The target is the Stage 0 sporulation protein A homolog from Lacrimispora amygdalina.

Target sequence: MIKIAVCDDDDKMILELKNKISGYMNETSYKAGIYAFSCAEDLLKSDILFDIVFLDIQMGGMTGMEAAKRIRQSGSECFLIFVTVLKEYVYDAFSVEASDYLLKPINSLSKPAAAKAKHRNF

Starting binder sequence: MVRRVMRKFREKPRELVKDLKELAREGASPDEILRVWNREARKIGREFAYEIGEAMREERRERRRR

Predicted starting complex, target first:
């Protein structure tokens, strides 16, 4: 079973991402566990080994970029996808070897990271 | 089999980031970098989806043989 984390302090974004991921999983019959976190600290406290992490950068408290660095420092090789309104962190995302960098709103966006067992995009 | 596919496709983002770094060094804007990133990541995602589906079918076959 593939384990997916969604971390964003915006409840509407969490719901949107979970719906898009669930829709893809239904189409492909892949089994995935989807876990939502409203802050980076809760994501980092989880004992779950995630295969894919969708992560916002601008959150109250710890930023998503700080969380991504800690994830890599722990030795994780998960597919890390930033979903954010901020363009200016594109270069920083190289240092954590992100798999994709998606600008909000994601409804106008191809979902290549979701296609890593999750989403088709038209 | 599923784990092997996951490992195989973990290298793809690293290779893509190397290409994006070179593009940035050549003066590409953040918008251009994002266009390339999203395009190439979608290609990787399609390949991954195909291979993970094949691996899951193979694992079901192997379990039935026991």
């Amino acid at each position: 079973m593939i384990k997916i984390a969604v971390c964003d302090d915006d409840d509407k974004m969490i719901l949107e991402l979970k719906n898009k991921i669930s829709g893809y999983m239904n189409e492909t019959s892949y089994k995935a566990g989807i876990y939502a976190f409203s802050c980076a600290e809760d994501l980092l406290k989880s004992d779950i080994l995630f295969d894919i992490v969708f992560l916002d950068i601008q959150m109250g408290g710890m930023t998503g970029m700080e969380a991504a660095k800690r994830i890599r420092q722990s030795g994780s090789e998960c597919f890390l996808i930033f979903v954010t309104v901020l363009k200016e962190y594109v270069y920083d995302a190289f240092s954590v070897e992100a798999s994709d960098y998606l600008l909000k709103p994601i409804n106008s966006l191809s979902k290549p990271a979701a296609a890593k067992a999750k989403h088709r995009n038209f | 089999m599923v784990r092997r596919v996951m490992r195989k496709f973990r290298e793809k983002p690293r290779e893509l980031v190397k290409d994006l770094k070179e593009l940035a060094r050549e003066g590409a804007s953040p918008d251009e970098i994002l266009r390339v990133w999203n395009r190439e990541a979608r290609k990787i995602g399609r390949e991954f989806a195909y291979e993970i589906g094949e691996a899951m079918r193979e694992e079901r076959r192997e379990r039935r043989r026991r």

All structures and binding effects described here were computed, not measured.

The starting binder served as the working design, against which edits were compared. The first edit was Ile52Leu, in its second helix, where isoleucine rested against the target's Tyr30. Computed binding was essentially unchanged, and the edit was not kept. The leucine lay against the target's Ile2 instead, perhaps trading one hydrophobic contact for another of similar worth.

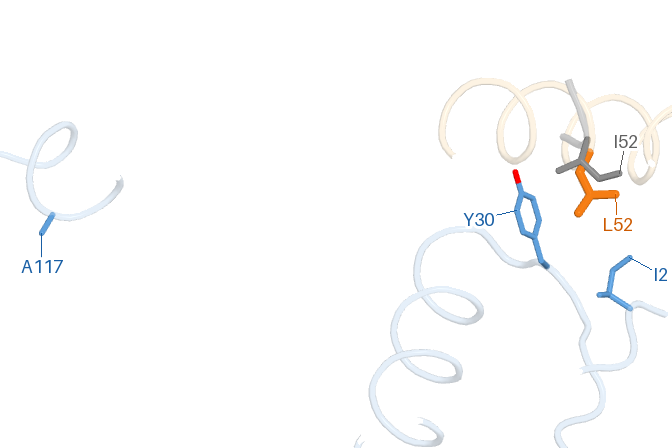
Ile52Leu is shown with the target's Ile2, Tyr30 and Ala117, with the old side chain gray, the new one orange and target residues blue. The close-ups each come from a single predicted structure, whose polar contacts are dashed; the text goes by what most predictions agree on, which may be fewer bonds.

Ser29Met changed a binder loop residue that only grazed the target's Tyr91. The design ranked about level and was set aside. Methionine also just brushed the ring, so its extra length apparently found little use, although binder Val17 and Pro30 picked up contacts with the target's Glu97 and Val90, respectively.

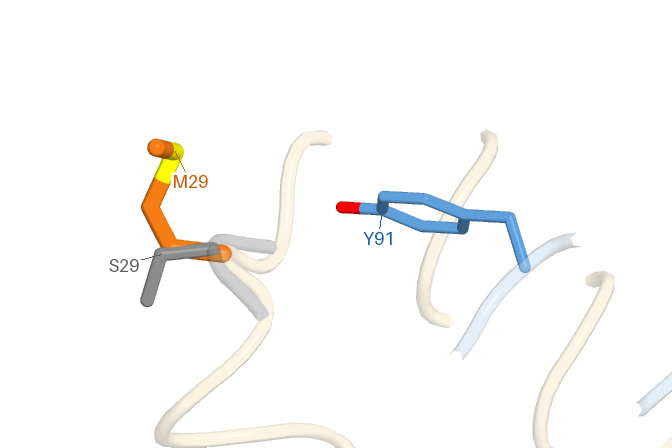
Ser29Met is shown beside the target's Tyr91.

Arg14Tyr/Gly53Val altered both helices. Arg14 had formed salt bridges with the target's Glu77 and Glu97, and the backbone of Gly53 had hydrogen-bonded to the target's Tyr30. Computed binding went down. The variant could not be placed reliably on the target. Losing a positive charge beside the glutamates or crowding a close backbone approach could each explain this.

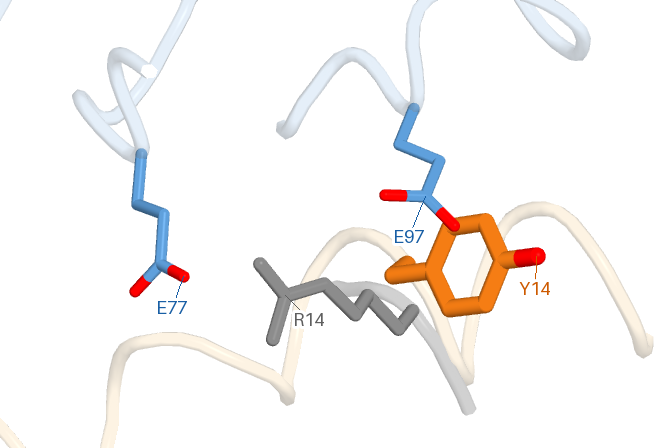
Arg14Tyr is shown near the target's Glu77 and Glu97, with the variant laid onto the earlier pose.

Lys21Val replaced a first-helix residue that lay against the target's Phe94. The result was a predicted loss, with no dependable bound arrangement. Lysine's long hydrocarbon stem can cover an aromatic ring, whereas valine is shorter and less suited to a helix, and either difference may have mattered.

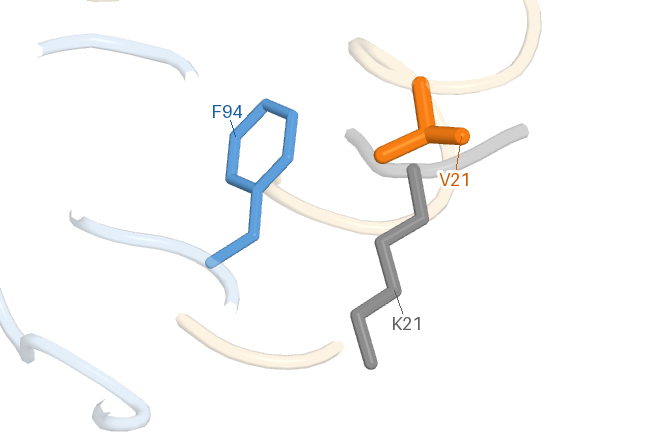
Lys21Val is shown with the target's Phe94.

In Leu20Met/Phe48Val, the original leucine touched the target's Phe94, and the phenylalanine, in the second helix, touched the target's Lys116 and Ala117. The prediction hardly moved, and neither edit was retained. Met20 still met Phe94, though binder Ile33 no longer did, and Val48 had no lasting partner. Binder Val2 and Val17 gained contacts, so either the phenylalanine contributed little in this pose or its loss was offset.

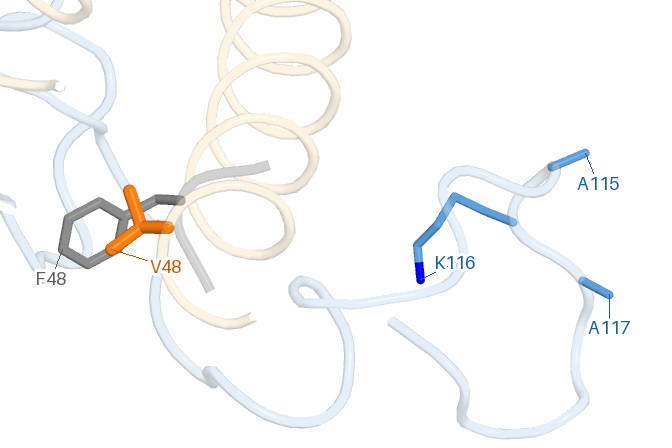
Phe48Val is shown with the target's Ala115, Lys116 and Ala117.

Arg42Tyr/Met56Leu changed two second-helix residues, an arginine skimming the target's Pro112 and a methionine resting on the target's Tyr30. Computed binding held steady, and the working design stayed as it was. Tyr42 settled against the target's Ser110 and Lys111, but Leu56 only grazed the target's Met1 and Ile2, and the backbone of binder Ala49 lost its hydrogen bond to Tyr30. The gains and losses may have cancelled.

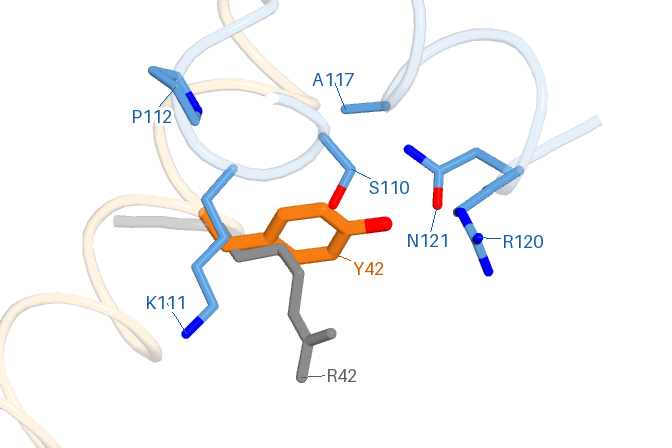
Arg42Tyr is shown with target residues including Ser110, Lys111 and Pro112.

Asn38Val replaced a second-helix residue that hydrogen-bonded to the target's Asp100 and to the backbone of its Tyr101. This design ranked worse, and its position on the target was uncertain. A valine side chain cannot form hydrogen bonds, so it probably left polar groups on this target strand without a partner.

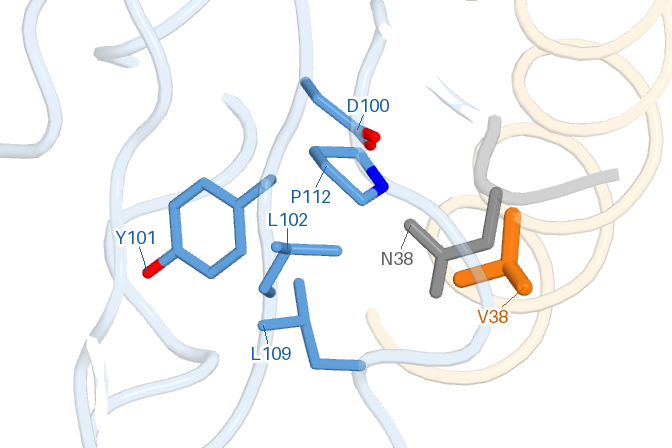
Asn38Val is shown with the target's Asp100, Tyr101, Leu102 and nearby residues.

Trp37Gln/Arg42Leu/Ala49Leu/Met56Leu ran along the second helix. Trp37 had nestled among the target's Val90, Ala93, Phe94 and Ala98 through Tyr101, hydrogen-bonding to the backbone of Ser99. Arg42 had skimmed the target's Pro112, and Ala49 and Met56 had engaged its Tyr30. The variant came out behind in the prediction and lacked a convincing pose. Glutamine cannot fill the space of an indole ring, which made that edit the likeliest cause, though it was not tested alone.

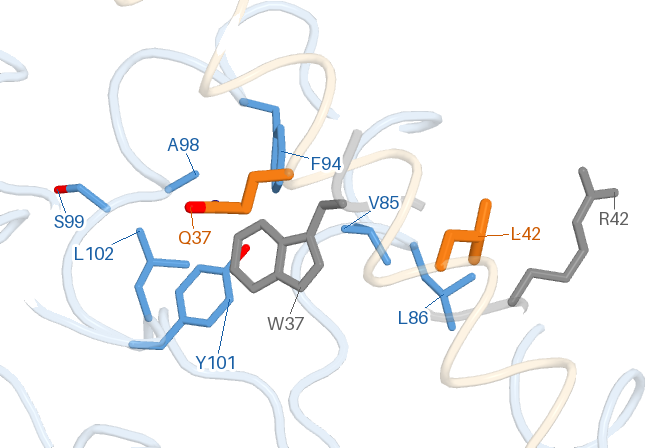
Trp37Gln and Arg42Leu are shown with target residues including Phe94, Ala98, Ser99 and Tyr101.

Arg10His/Leu20Ser/Trp37Ser/Asn38Tyr changed the residues touching the target's Glu77 and Phe94, along with the tryptophan and asparagine that held the target's stretch from Ser99 to Tyr101. Computed binding fell. No trustworthy complex emerged, plausibly because the serines removed hydrophobic bulk while tyrosine could not copy asparagine's hydrogen bonds. The separate effects were unresolved.

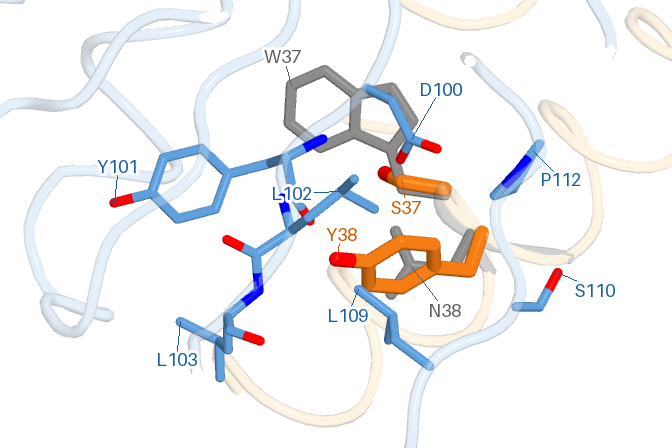
Trp37Ser and Asn38Tyr are shown near the target's Asp100, Tyr101 and Leu102, with the variant laid onto the earlier pose.

Pro30Val altered the start of the second helix, where proline sat against the target's Tyr91. It gave a predicted gain and became the working design. Valine touched both Tyr91 and the target's Val90, and the binder shifted. Binder Ala24 loosened from Tyr91, while Ala49 exchanged its hydrogen bond to the target's Tyr30 for contact with the target's Tyr24. A branched, nonpolar side chain seemed to cover the Val90 and Tyr91 patch more fully.

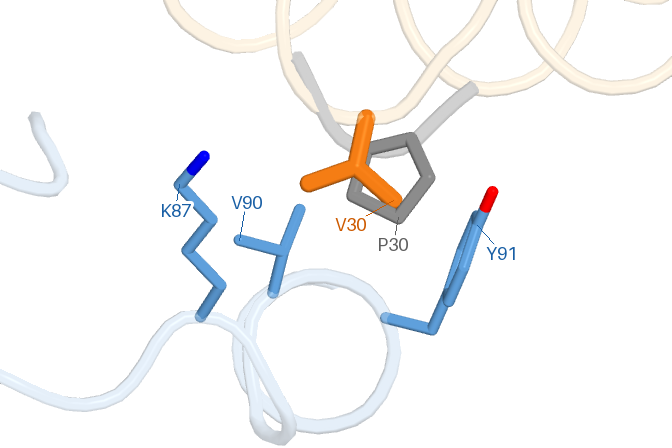
Pro30Val is shown with the target's Lys87, Val90 and Tyr91.

Val30Arg changed the same position, now in contact with the target's Val90 and Tyr91. Computed binding dropped sharply, and no reliable placement was found, so valine stayed. A long, charged side chain probably suited the nonpolar patch poorly, and the target's nearby Lys87 may have repelled it.

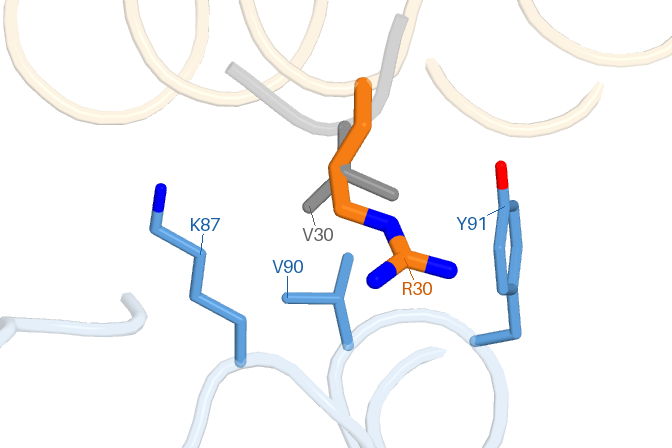
Val30Arg is shown near the target's Lys87, Val90 and Tyr91, with the variant laid onto the earlier pose.

Ala49Leu, previously tried only in combination, enlarged the second-helix residue now touching the target's Tyr24. The design ranked better and was carried forward. Leucine kept Tyr24 and reached the target's Thr28, suggesting that alanine had left room on this target helix. Binder Ile52 also gained Thr28 while leaving the target's Ile2, which binder Met6 now touched, and binder Phe48 lost contact with the target's Phe79.

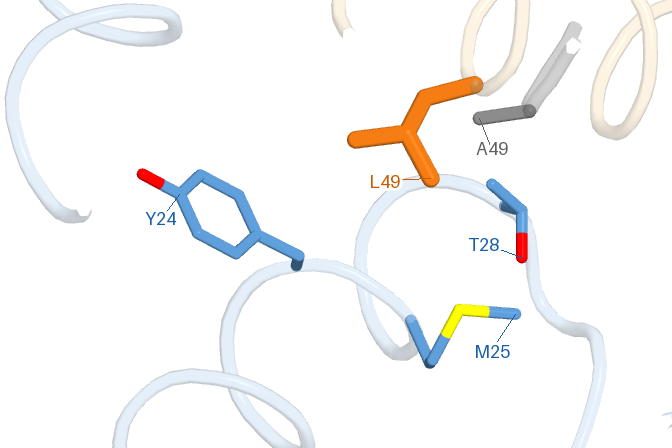
Ala49Leu is shown with the target's Tyr24, Met25 and Thr28.

Arg10Tyr/Leu20Ile/Asp31Pro/Arg60Thr involved both helices. Arg10 had touched the target's Glu77 and Leu20 its Phe94, while Asp31 formed a salt bridge with its Lys87 and Arg60 grazed its Ser29. The predicted loss was large, and the binder had no well-defined pose. Removing charges that complemented the target was one possible cause, but no single edit could be blamed.

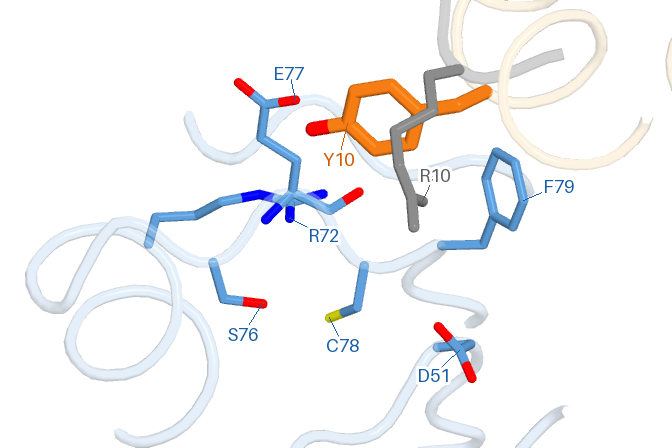
Arg10Tyr is shown near target residues including Asp51, Arg72 and Glu77, with the variant laid onto the earlier pose.

Ala24Leu/Ile33Leu changed residues on opposite helices beside the target's Tyr91. Alanine had only brushed that ring, while isoleucine lay against both it and the target's Phe94. The design fell far behind in the prediction. Leu24 gained a firmer contact with Tyr91, but Leu33 scarcely reached it and left Phe94. Binder Val30 lost the target's Val90, and binder Val2 and Met6 lost its Ile2. Isoleucine's shape may have been important for seating the binder, though the edits were not separated.

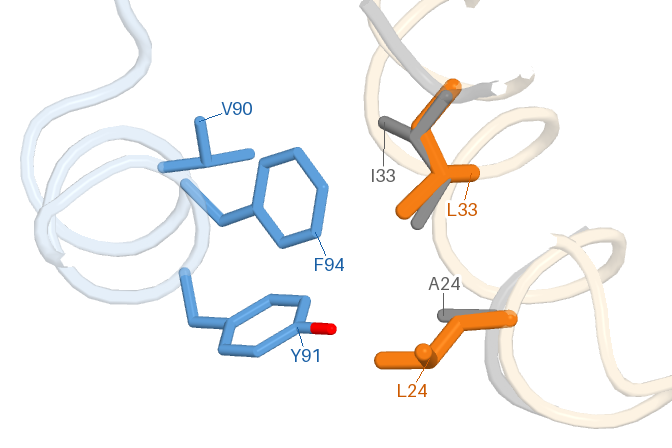
Ala24Leu and Ile33Leu are shown with the target's Val90, Tyr91 and Phe94.

Ala24Arg/Arg35Glu paired a different replacement for the alanine beside the target's Tyr91 with a charge reversal at a second-helix position that had no regular target partner. Computed binding went up, and both edits entered the working design. Arg24 lay against Tyr91, a pairing that can benefit from attraction between a cation and an aromatic ring. Glu35 still had no steady partner, but an indirect contribution could not be excluded.

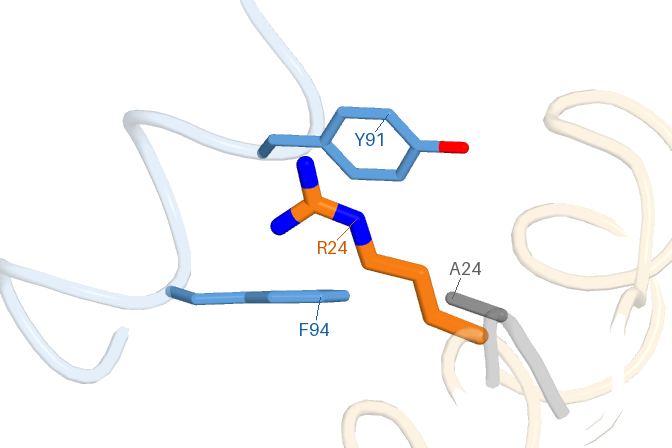
Ala24Arg is shown with the target's Tyr91 and Phe94.

Ile52Leu was then tried in the new background, where isoleucine touched the target's Thr28 and Tyr30. This time it ranked worse. Leucine again turned to the target's Ile2, and although binder Phe48 regained the target's Phe79, binder Leu49 lost Thr28, Met6 lost Ile2, and Arg3 lost a hydrogen bond to the backbone of the target's Met1. The once-neutral swap apparently now had more neighboring contacts to disturb.

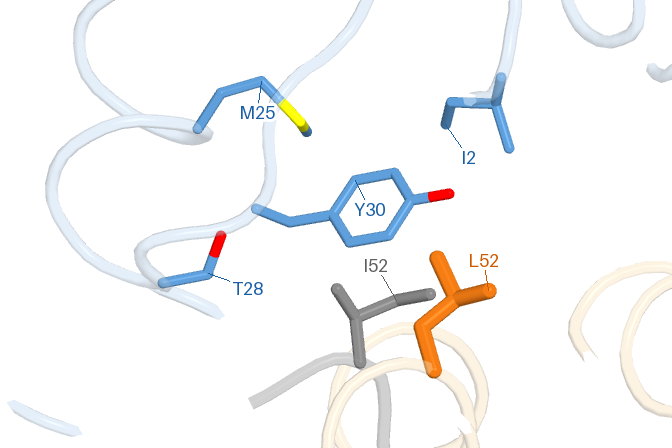
Ile52Leu is shown with the target's Ile2, Met25, Thr28 and Tyr30.

Met6Lys/Pro13Thr/Val17Ile/Met56Lys changed three first-helix residues and one in the second. On the target, Met6 had touched Ile2, Asp51 and Phe79; Pro13, Phe79 and Ser99; Val17, Phe94 and Glu97; and Met56, Tyr30. The combination came out ahead in the prediction and became the working design.

The pose shifted, and both lysines formed salt bridges with the target's Asp51. Lys6 also hydrogen-bonded to the backbone of the target's Phe50, and Lys56 to that of its Met1. Thr13 met the target's Glu97, and Ile17 kept valine's partners. Binder Arg10 gained a salt bridge to Glu97 despite approaching the target's like-charged Arg72, while binder Val2 and Arg3 lost contacts. Better charge matching was a plausible reason for the gain, but the credit belonged to the set.

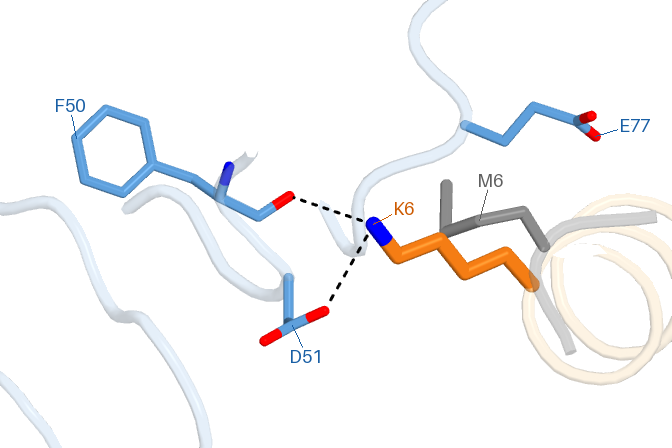
Met6Lys is shown with the target's Phe50, Asp51 and Glu77, with the old binder laid onto the new pose.

Leu20Ala shortened a first-helix side chain resting on the target's Phe94. Computed binding declined, and leucine was kept. Alanine still touched the ring, and binder Thr13 gained a hydrogen bond to the target's Ser99, but binder Trp37 lost the target's Ala93. Since methionine had been tolerated in an earlier pair of edits, bulk here may have helped both to cover Phe94 and to support the tryptophan.

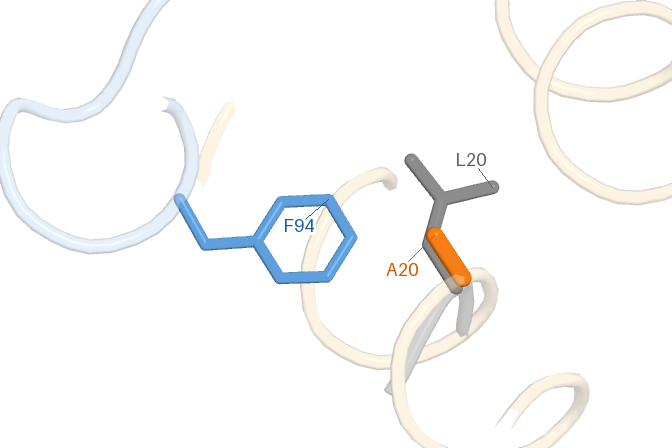
Leu20Ala is shown with the target's Phe94.

Arg14Pro/Gly45Ala/Arg46Gln/Glu54Tyr replaced the arginine salt-bridged to the target's Glu97, residues grazing its Phe79 and Arg120, and a glutamate hydrogen-bonded to its Tyr30. The design ranked far worse and was not adopted. Ala45 made contact with Phe79, but Pro14 hardly reached Glu97, Gln46 only skimmed the target's Tyr24 and Lys111, and Tyr54 had no lasting partner. Binder Arg57 also lost its hold on the target's Ser29 and Tyr30. The missing polar interactions, and possibly helix strain from proline, probably outweighed the added packing.

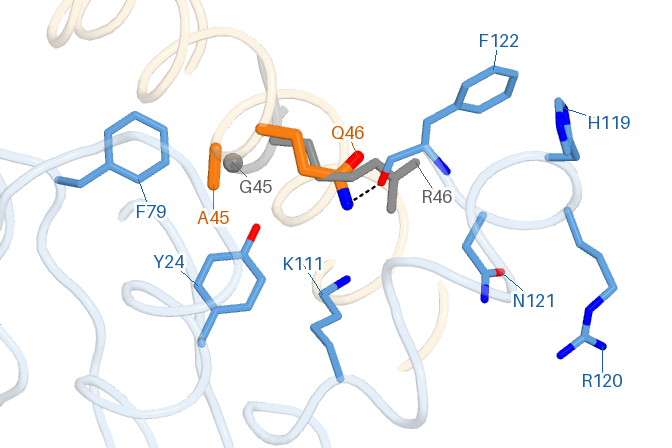
Gly45Ala and Arg46Gln are shown with target residues including Tyr24, Phe79, Lys111 and Arg120.

The best design overall therefore carried Met6Lys/Pro13Thr/Val17Ile/Ala24Arg/Pro30Val/Arg35Glu/Ala49Leu/Met56Lys. It ranked far better than the starting binder, and its interface was predicted with confidence.

Final binder sequence: MVRRVKRKFREKTRELIKDLKELRREGASVDEILEVWNREARKIGREFLYEIGEAKREERRERRRR

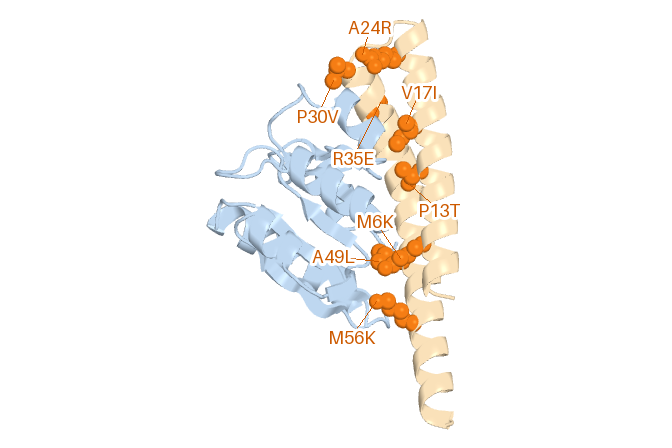
The final complex is shown with the target pale blue, the binder pale orange and the side chains that differ from the start as orange spheres.

Taken together, the predictions favored close coverage of the target's Val90, Tyr91 and Phe94. On the binder, this meant tryptophan at 37, a compact nonpolar side chain at 30, a bulky hydrophobic one at 20, isoleucine at 33, and long side chains at 21 and 24. Beside this patch, they favored Asn38 for hydrogen bonds to the target's Asp100 and Tyr101 backbone, and Leu49 against the target's Tyr24, with isoleucine retained at binder position 52.

The favored charges complemented the target: lysines at binder positions 6 and 56 for Asp51, arginines at 10 and 14 for the region of Glu77 and Glu97, and aspartate at 31 for Lys87, although this evidence came from combined edits. The clearest things to avoid, according to the predictions, were arginine at binder position 30, short side chains at 20 or 21, and loss of the hydrogen-bonding amide at 38.